Nanobody variants against shikimate kinase

The target is shikimate kinase from Bacilli.

Target sequence: MVKVLLTGMSGVGKSTILKQISKSYSHSIDLDYDGWIHMDDMSNDRKMDTNRIINYIQKYNDEDIFFSGTTINQKEIYPYLDFIITLTAPIEIMHERILSRENNSFGKSNHDWEKIKNDKREFEQLIMKSSDFVISTDKIANDIVDEIYNRVGLNNNNL

Starting nanobody, numbered sequentially along the chain: EVQLVESGGGVVQPGRSLRLSCAASGFAFIYRYFHWVRQAPGKGLEWIGNIGYDGNTNYNPSLKSLVTISRDDSTNTLYLQMNSLRAEDTAIYYCARSTLLSSIENIRYWGKGTLVTVSS

The two are predicted to dock like this:
Amino acid sequence: MVKVLLTGMSGVGKSTILKQISKSYSHSIDLDYDGWIHMDDMSNDRKMDTNRIINYIQKYNDEDIFFSGTTINQKEIYPYLDFIITLTAPIEIMHERILSRENNSFGKSNHDWEKIKNDKREFEQLIMKSSDFVISTDKIANDIVDEIYNRVGLNNNNL
Amino acid sequence: EVQLVESGGGVVQPGRSLRLSCAASGFAFIYRYFHWVRQAPGKGLEWIGNIGYDGNTNYNPSLKSLVTISRDDSTNTLYLQMNSLRAEDTAIYYCARSTLLSSIENIRYWGKGTLVTVSS
Repeated sequence: MVKVLLTGMSGVGKSTILKQISKSYSHSIDLDYDGWIHMDDMSNDRKMDTNRIINYIQKYNDEDIFFSGTTINQKEIYPYLDFIITLTAPIEIMHERILSRENNSFGKSNHDWEKIKNDKREFEQLIMKSSDFVISTDKIANDIVDEIYNRVGLNNNNL
Repeated sequence: EVQLVESGGGVVQPGRSLRLSCAASGFAFIYRYFHWVRQAPGKGLEWIGNIGYDGNTNYNPSLKSLVTISRDDSTNTLYLQMNSLRAEDTAIYYCARSTLLSSIENIRYWGKGTLVTVSS
């Protein structure tokens, strides 16, 4: 059974892809919700609750598990994962998605958008270099999910 | 796709040394645990040892004076050095990839193996 992290910059479509995966896999965890990520006062940034994540992997070790999230401490869980996958998208597609999304207003102002562009420039290469695969999300969700399944050795047995 | 390919096996005389290699591809080598495991003819799997992403090694106590495991993260290659080989070291030698939480029984990613025959 495989343990996978989907990571990437805001606006690349992590939540959409995880939602599609959740139709077939019951252990699909969006780390942005339900207390998996907290603000860390020392670093003044968001951190994964790594103990909670490790305990979840231990409890469901015989099952496939998908996490979605991006934090400064995410490398701490990498030894417990089979695959780390960076989702990326062209900057113009990220902007289009941010402007059209209804569940999150972050990035709609020019100030927010400049922050997102700066974060992509500064951080995306770092997470891509440490990941097993980089997958573009400039295509339909089913094709992206099929590519994820093929890359991690889950046969998409859609005979 | 995860691939592990062992090499360096063959026929070797008793008392000699042999270095096996395991070439890895299709994943980020640097964050993984790797194992060497062997299977003698007609016997079960025998764990030789492992090496973590931090370079720390653990060995089967019965083999620890005879073997050394190392890794080269720049070439994505795992090594097994074996010294003072004996006829009972004749086996198929496998490299394997695991997570920190994997036990040997639950390892999912294995090489095809390389045969080492120790005979005079």

All structures and effects on binding described here come from computational prediction, not laboratory measurement.

1. Q: In the binder's CDR3, T99 rests against target Y80, L81 and D82. What does swapping T to W at position 99 do? A: Predicted binding is reduced, and the starting design remains the reference, the best design so far. The mutant has no reliable pose, so its contacts cannot be read. Tryptophan's large ring system may not fit where threonine sits.

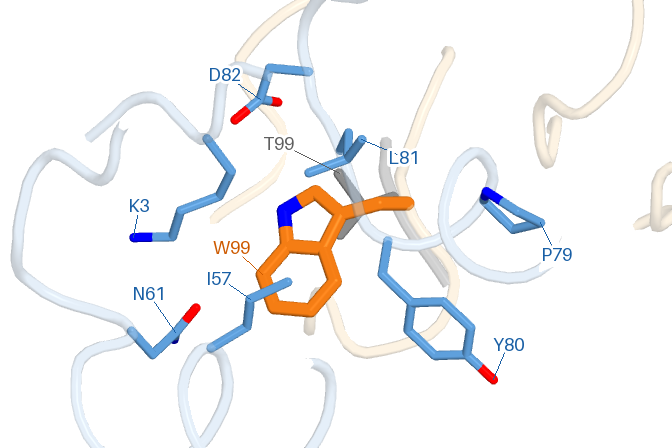
T to W at position 99, with the old side chain in gray, the new one in orange, and target residues including Y80, L81 and D82 in blue. Dashes in these pictures mark polar contacts in a single prediction; the description keeps to bonds found in a majority of the models.

2. Q: F27 in CDR1 only grazes target D132. How does F to N at position 27 fare? A: Predicted binding is essentially unchanged, and the reference stays. N27 brushes target M128, K129, S131 and D132. Binder A28 loses its backbone hydrogen bond to target D132 while binder R97 gains a salt bridge to it, changes that may offset each other.

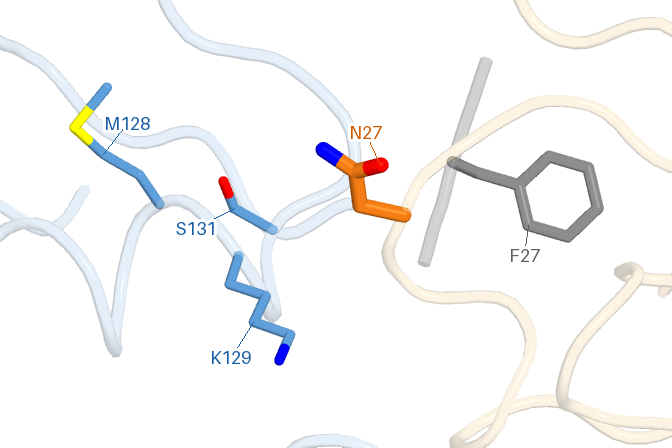
F to N at position 27, with the old binder laid onto the new pose, near target M128, K129 and S131.

3. Q: Binder T99 lies along target Y80, L81 and D82. What happens with T to M at position 99? A: Predicted affinity is much lower, and the swap is dropped. The binder cannot be placed with confidence. Methionine is flexible but long and unbranched, so this site may prefer a compact, branched shape.

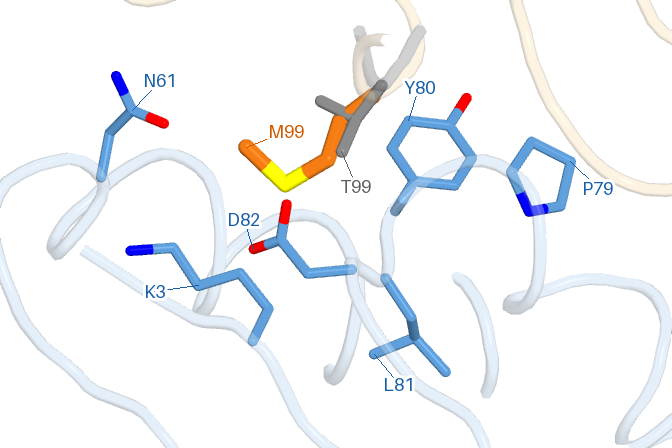
T to M at position 99, beside target Y80, L81 and D82.

4. Q: R32 in CDR1 hydrogen-bonds to the backbone of target Y78, L81 and D82 and forms a salt bridge with target D132. What follows from R to K at position 32? A: The mutant is predicted to bind more tightly and becomes the reference. K32 keeps the salt bridge but gives up the backbone bonds, and binder Y31 loses contact with target S130. These losses do not explain the gain, though lysine's smaller charged tip may be easier to accommodate.

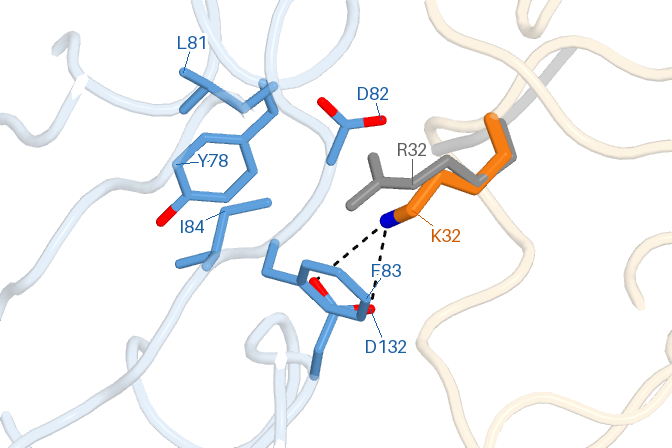
R to K at position 32, among target Y78, L81, D82 and D132.

5. Q: R108 in CDR3 hydrogen-bonds to the backbone of target G153. How does R to K at position 108 compare? A: It scores about level with the reference and is not kept. K108 lies against target M1, hydrogen-bonds to its backbone and forms a salt bridge with target D82. One set of polar contacts seems to substitute for another.

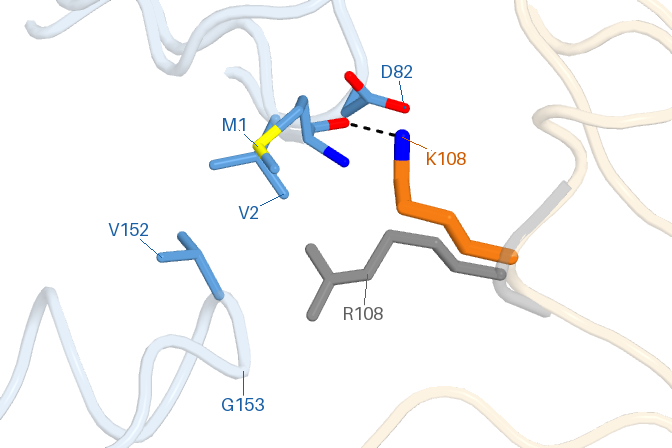
R to K at position 108, near target M1, D82 and G153.

6. Q: R97, at the base of CDR3, hydrogen-bonds to the backbone of target D82. What does Y in its place do, a swap of R to Y at position 97? A: Predicted binding is sharply reduced, so R97 stays. No dependable pose emerges. A rigid, neutral ring probably cannot reproduce arginine's hydrogen bond or complement the nearby acidic target residues D82 and D132.

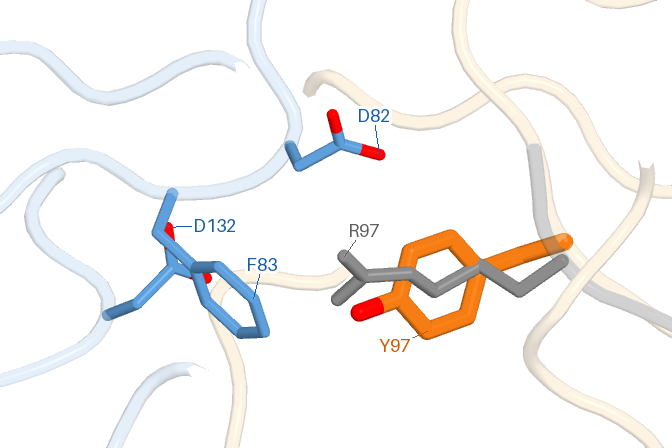
R to Y at position 97, with target D82, F83 and D132.

7. Q: Binder T99 contacts target Y80, L81 and D82. How does T to I at position 99 fare? A: The mutant scores below the reference and is set aside. I99 keeps the same partners. Binder Y31 regains target S130, binder R97 adds a salt bridge to target D82, and binder R108 moves its hydrogen bond from target G153 to M1. The contacts do not explain the decline. Isoleucine shares threonine's branching, so its extra bulk or missing hydroxyl may be responsible.

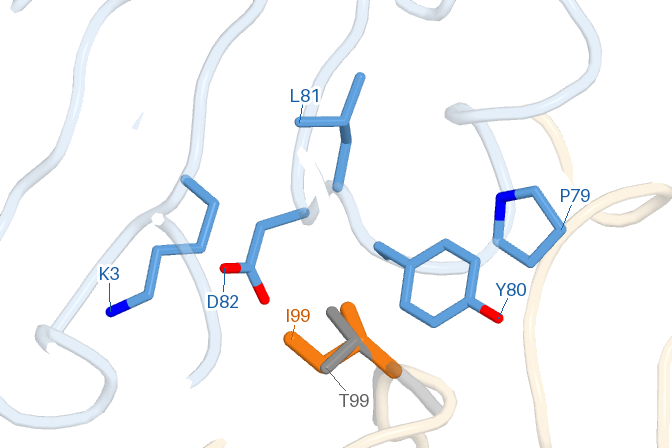
T to I at position 99, beside target Y80, L81 and D82.

8. Q: Binder R97 donates a hydrogen bond to the backbone of target D82. What is the effect of R to A at position 97? A: The mutant is predicted to bind far more weakly and is discarded. Its placement on the target is uncertain. Since both alanine and tyrosine fare badly, losing arginine's charge and reach is a likelier cause than crowding.

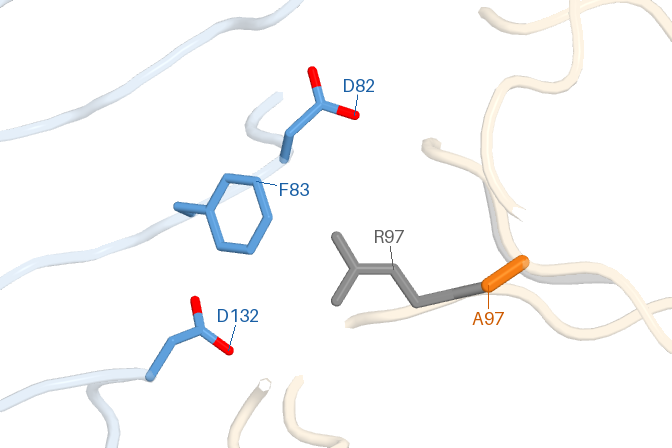
R to A at position 97, with target D82, F83 and D132.

9. Q: L100 in CDR3 sits against target P79 and Y80, with a backbone-to-backbone hydrogen bond to P79. What happens with L to V at position 100? A: Predicted binding is improved, and V100 joins K32 in the reference. Valine keeps the hydrogen bond and the Y80 contact, though it no longer packs against P79. No new contact accounts for the gain, but branching close to the backbone may steady the loop.

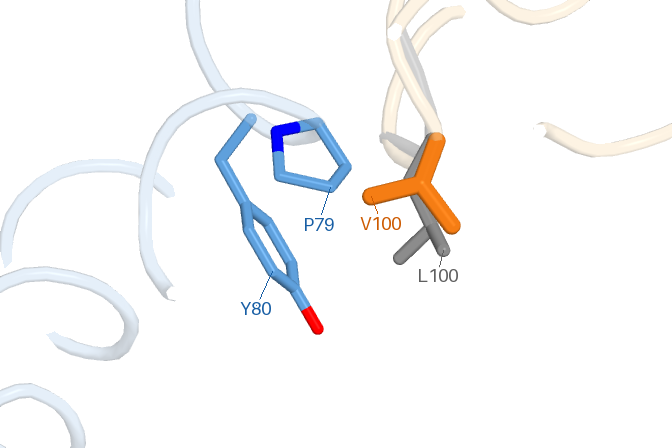
L to V at position 100, beside target P79 and Y80.

10. Q: Y33 in CDR1 makes no consistent contact with the target. What does swapping Y to T at position 33 do? A: Predicted affinity is higher, and T33 is carried forward in the reference. It makes no consistent contact either, but binder V100 now packs against target P79. The effect is probably indirect, with the smaller side chain perhaps letting CDR3 settle against the target.

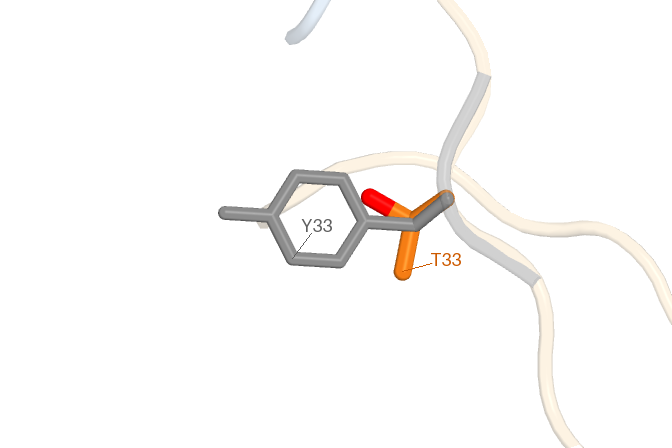
Y to T at position 33, with no target residue close enough to be drawn.

11. Q: Binder V100 touches target P79 and Y80, and its backbone hydrogen-bonds to that of P79. How does V to P at position 100 compare? A: It scores far below the reference and is dropped. P100 retains only the Y80 contact. Proline has no backbone amide hydrogen to donate, which likely explains the lost bond and much of the decline.

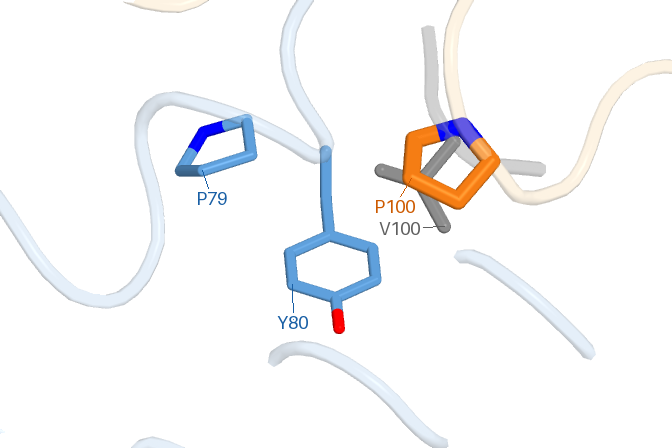
V to P at position 100, beside target P79 and Y80.

12. Q: Starting again from binder V100, against target P79 and Y80, what follows from V to S at position 100? A: Predicted binding is reduced, and valine stays. S100 keeps the backbone bond and the Y80 contact but loses the packing against P79. With leucine also ranking behind valine, the site seems to suit a side chain that is both nonpolar and compact.

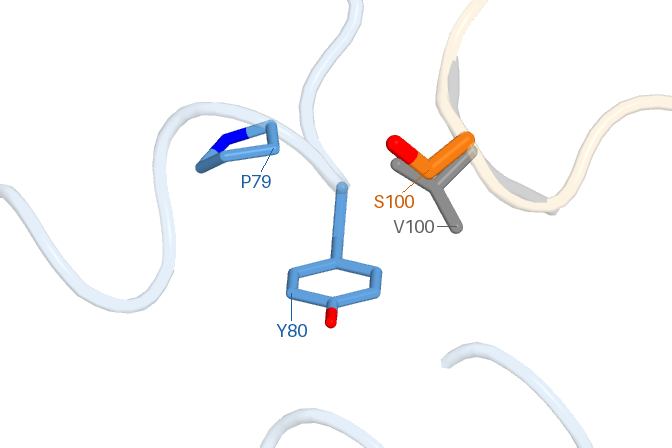
V to S at position 100, beside target P79 and Y80.

13. Q: N106 in CDR3 makes only glancing contact with target D62. What is the effect of N to H at position 106? A: Predicted affinity is about the same, and the swap is not kept. H106 also just brushes D62, suggesting that neither side chain contributes much at this edge of the interface.

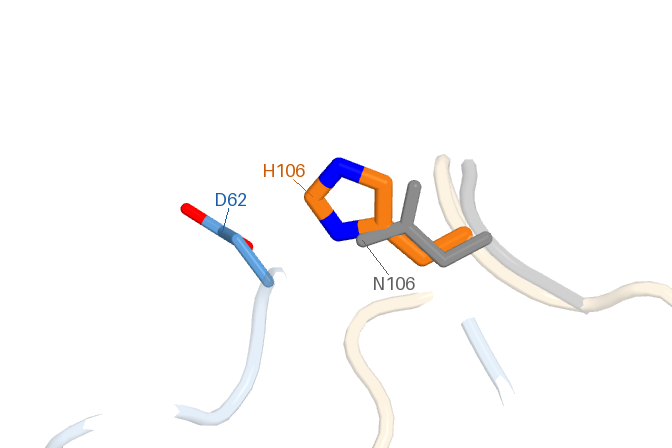
N to H at position 106, near target D62.

14. Q: Y109 in CDR3 leans on target F83 and hydrogen-bonds to the backbone of target V152. How does Y to I at position 109 fare? A: Predicted binding is effectively unchanged, so the reference keeps tyrosine. I109 still meets F83, but the hydrogen bond disappears and binder framework residue V2 loses its own F83 contact. Nonpolar cover for F83 may be enough here.

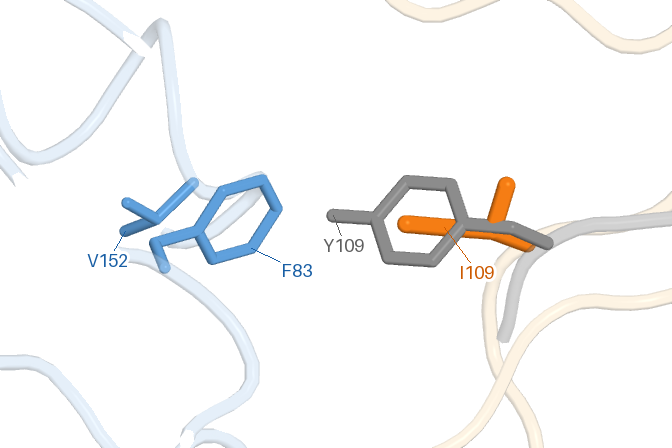
Y to I at position 109, with target F83 and V152.

15. Q: L101 in CDR3 nestles against I57, Q58 and Y80 on the target's helices, and its backbone hydrogen-bonds to target N61. What happens with L to K at position 101? A: The mutant is predicted to bind more weakly and is set aside. K101 still touches Q58 and Y80 but loses I57 and the bond to N61. A charged tip probably suits this partly hydrophobic patch less well than leucine does.

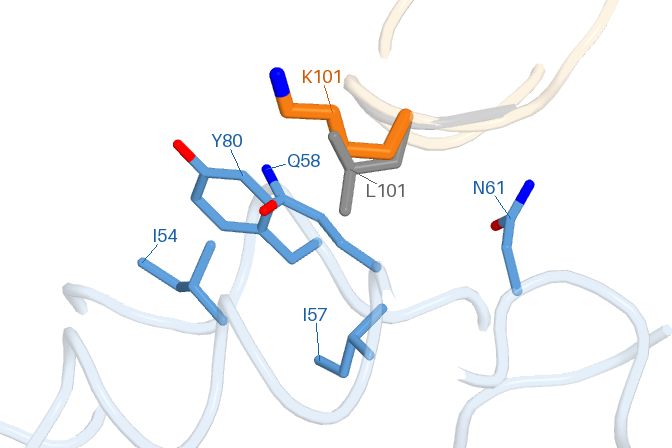
L to K at position 101, among target I57, Q58, N61 and Y80.

16. Q: In the current reference, binder F27 rests against target D132. What does swapping F to P at position 27 do? A: Predicted affinity is lower, and F27 stays. P27 only skims target K129, S131 and D132, and binder A28 loses its backbone bond to D132. Binder K32 gains a hydrogen bond to the target's D82 backbone, binder R97 a salt bridge with D132, and binder R108 a contact with target M1. The earlier asparagine mutant loses the A28 bond without penalty, so proline's constraint on CDR1 may be the cause.

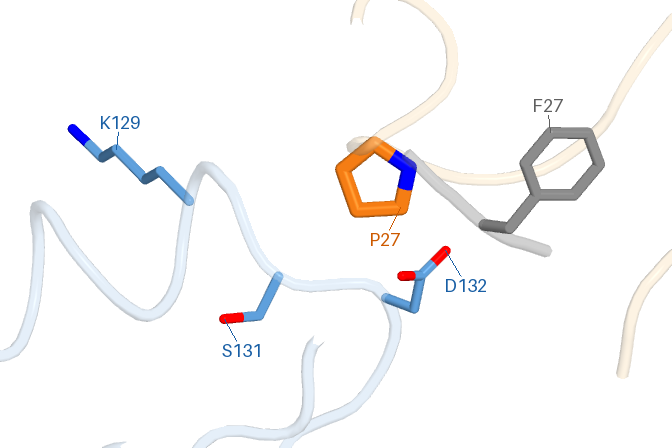
F to P at position 27, with the old binder laid onto the new pose, near target K129, S131 and D132.

17. Q: Binder K32 forms a salt bridge with target D132. With T33 and V100 now in the binder, how does K to R at position 32 compare? A: It scores below the reference, so lysine stays. Arginine keeps the salt bridge and restores hydrogen bonds to the backbone of target Y78, L81 and D82. As with mutant 4, the contacts do not explain the ranking, and fitting the bulkier group may cost more than its bonds return.

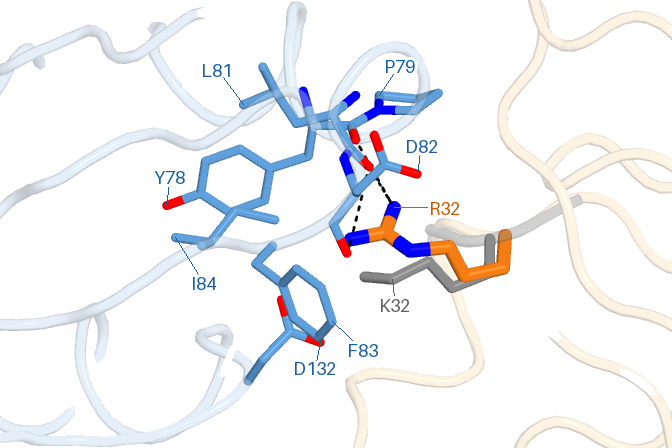
K to R at position 32, among target Y78, L81, D82 and D132.

The best design overall is mutant 10, which combines R to K at position 32, Y to T at position 33 and L to V at position 100. Its predicted binding is greatly improved over the start, and its interface is modelled with moderate confidence.

Final sequence: EVQLVESGGGVVQPGRSLRLSCAASGFAFIYKTFHWVRQAPGKGLEWIGNIGYDGNTNYNPSLKSLVTISRDDSTNTLYLQMNSLRAEDTAIYYCARSTVLSSIENIRYWGKGTLVTVSS

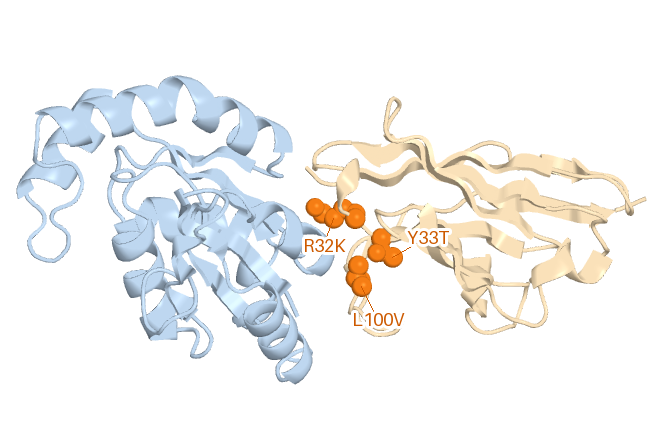
The whole final complex, with the target in pale blue, the binder in pale orange and the side chains that differ from the start as orange spheres.

The predictions favor a binder whose CDR3 lies along the target stretch from P79 to D82. Binder position 97 does best with arginine, which reaches the backbone of target D82, and position 99 with small, polar threonine. Position 100 calls for a compact nonpolar residue such as valine, with a backbone free to hydrogen-bond to target P79. Position 101 favors hydrophobic leucine against target I57, Q58 and Y80.

In CDR1, the predictions prefer lysine to arginine at position 32, opposite target D132, and threonine to tyrosine at position 33. Binder positions 106, 108 and 109 look more permissive, although the swaps tried preserve a positive charge at 108 and nonpolar contact with target F83 at 109.

The binder changes to avoid, on these predictions, are replacing R97, enlarging position 99, putting proline at 27 or 100, and placing serine at 100 or lysine at 101. Extra hydrogen bonds or salt bridges do not by themselves signal higher predicted affinity.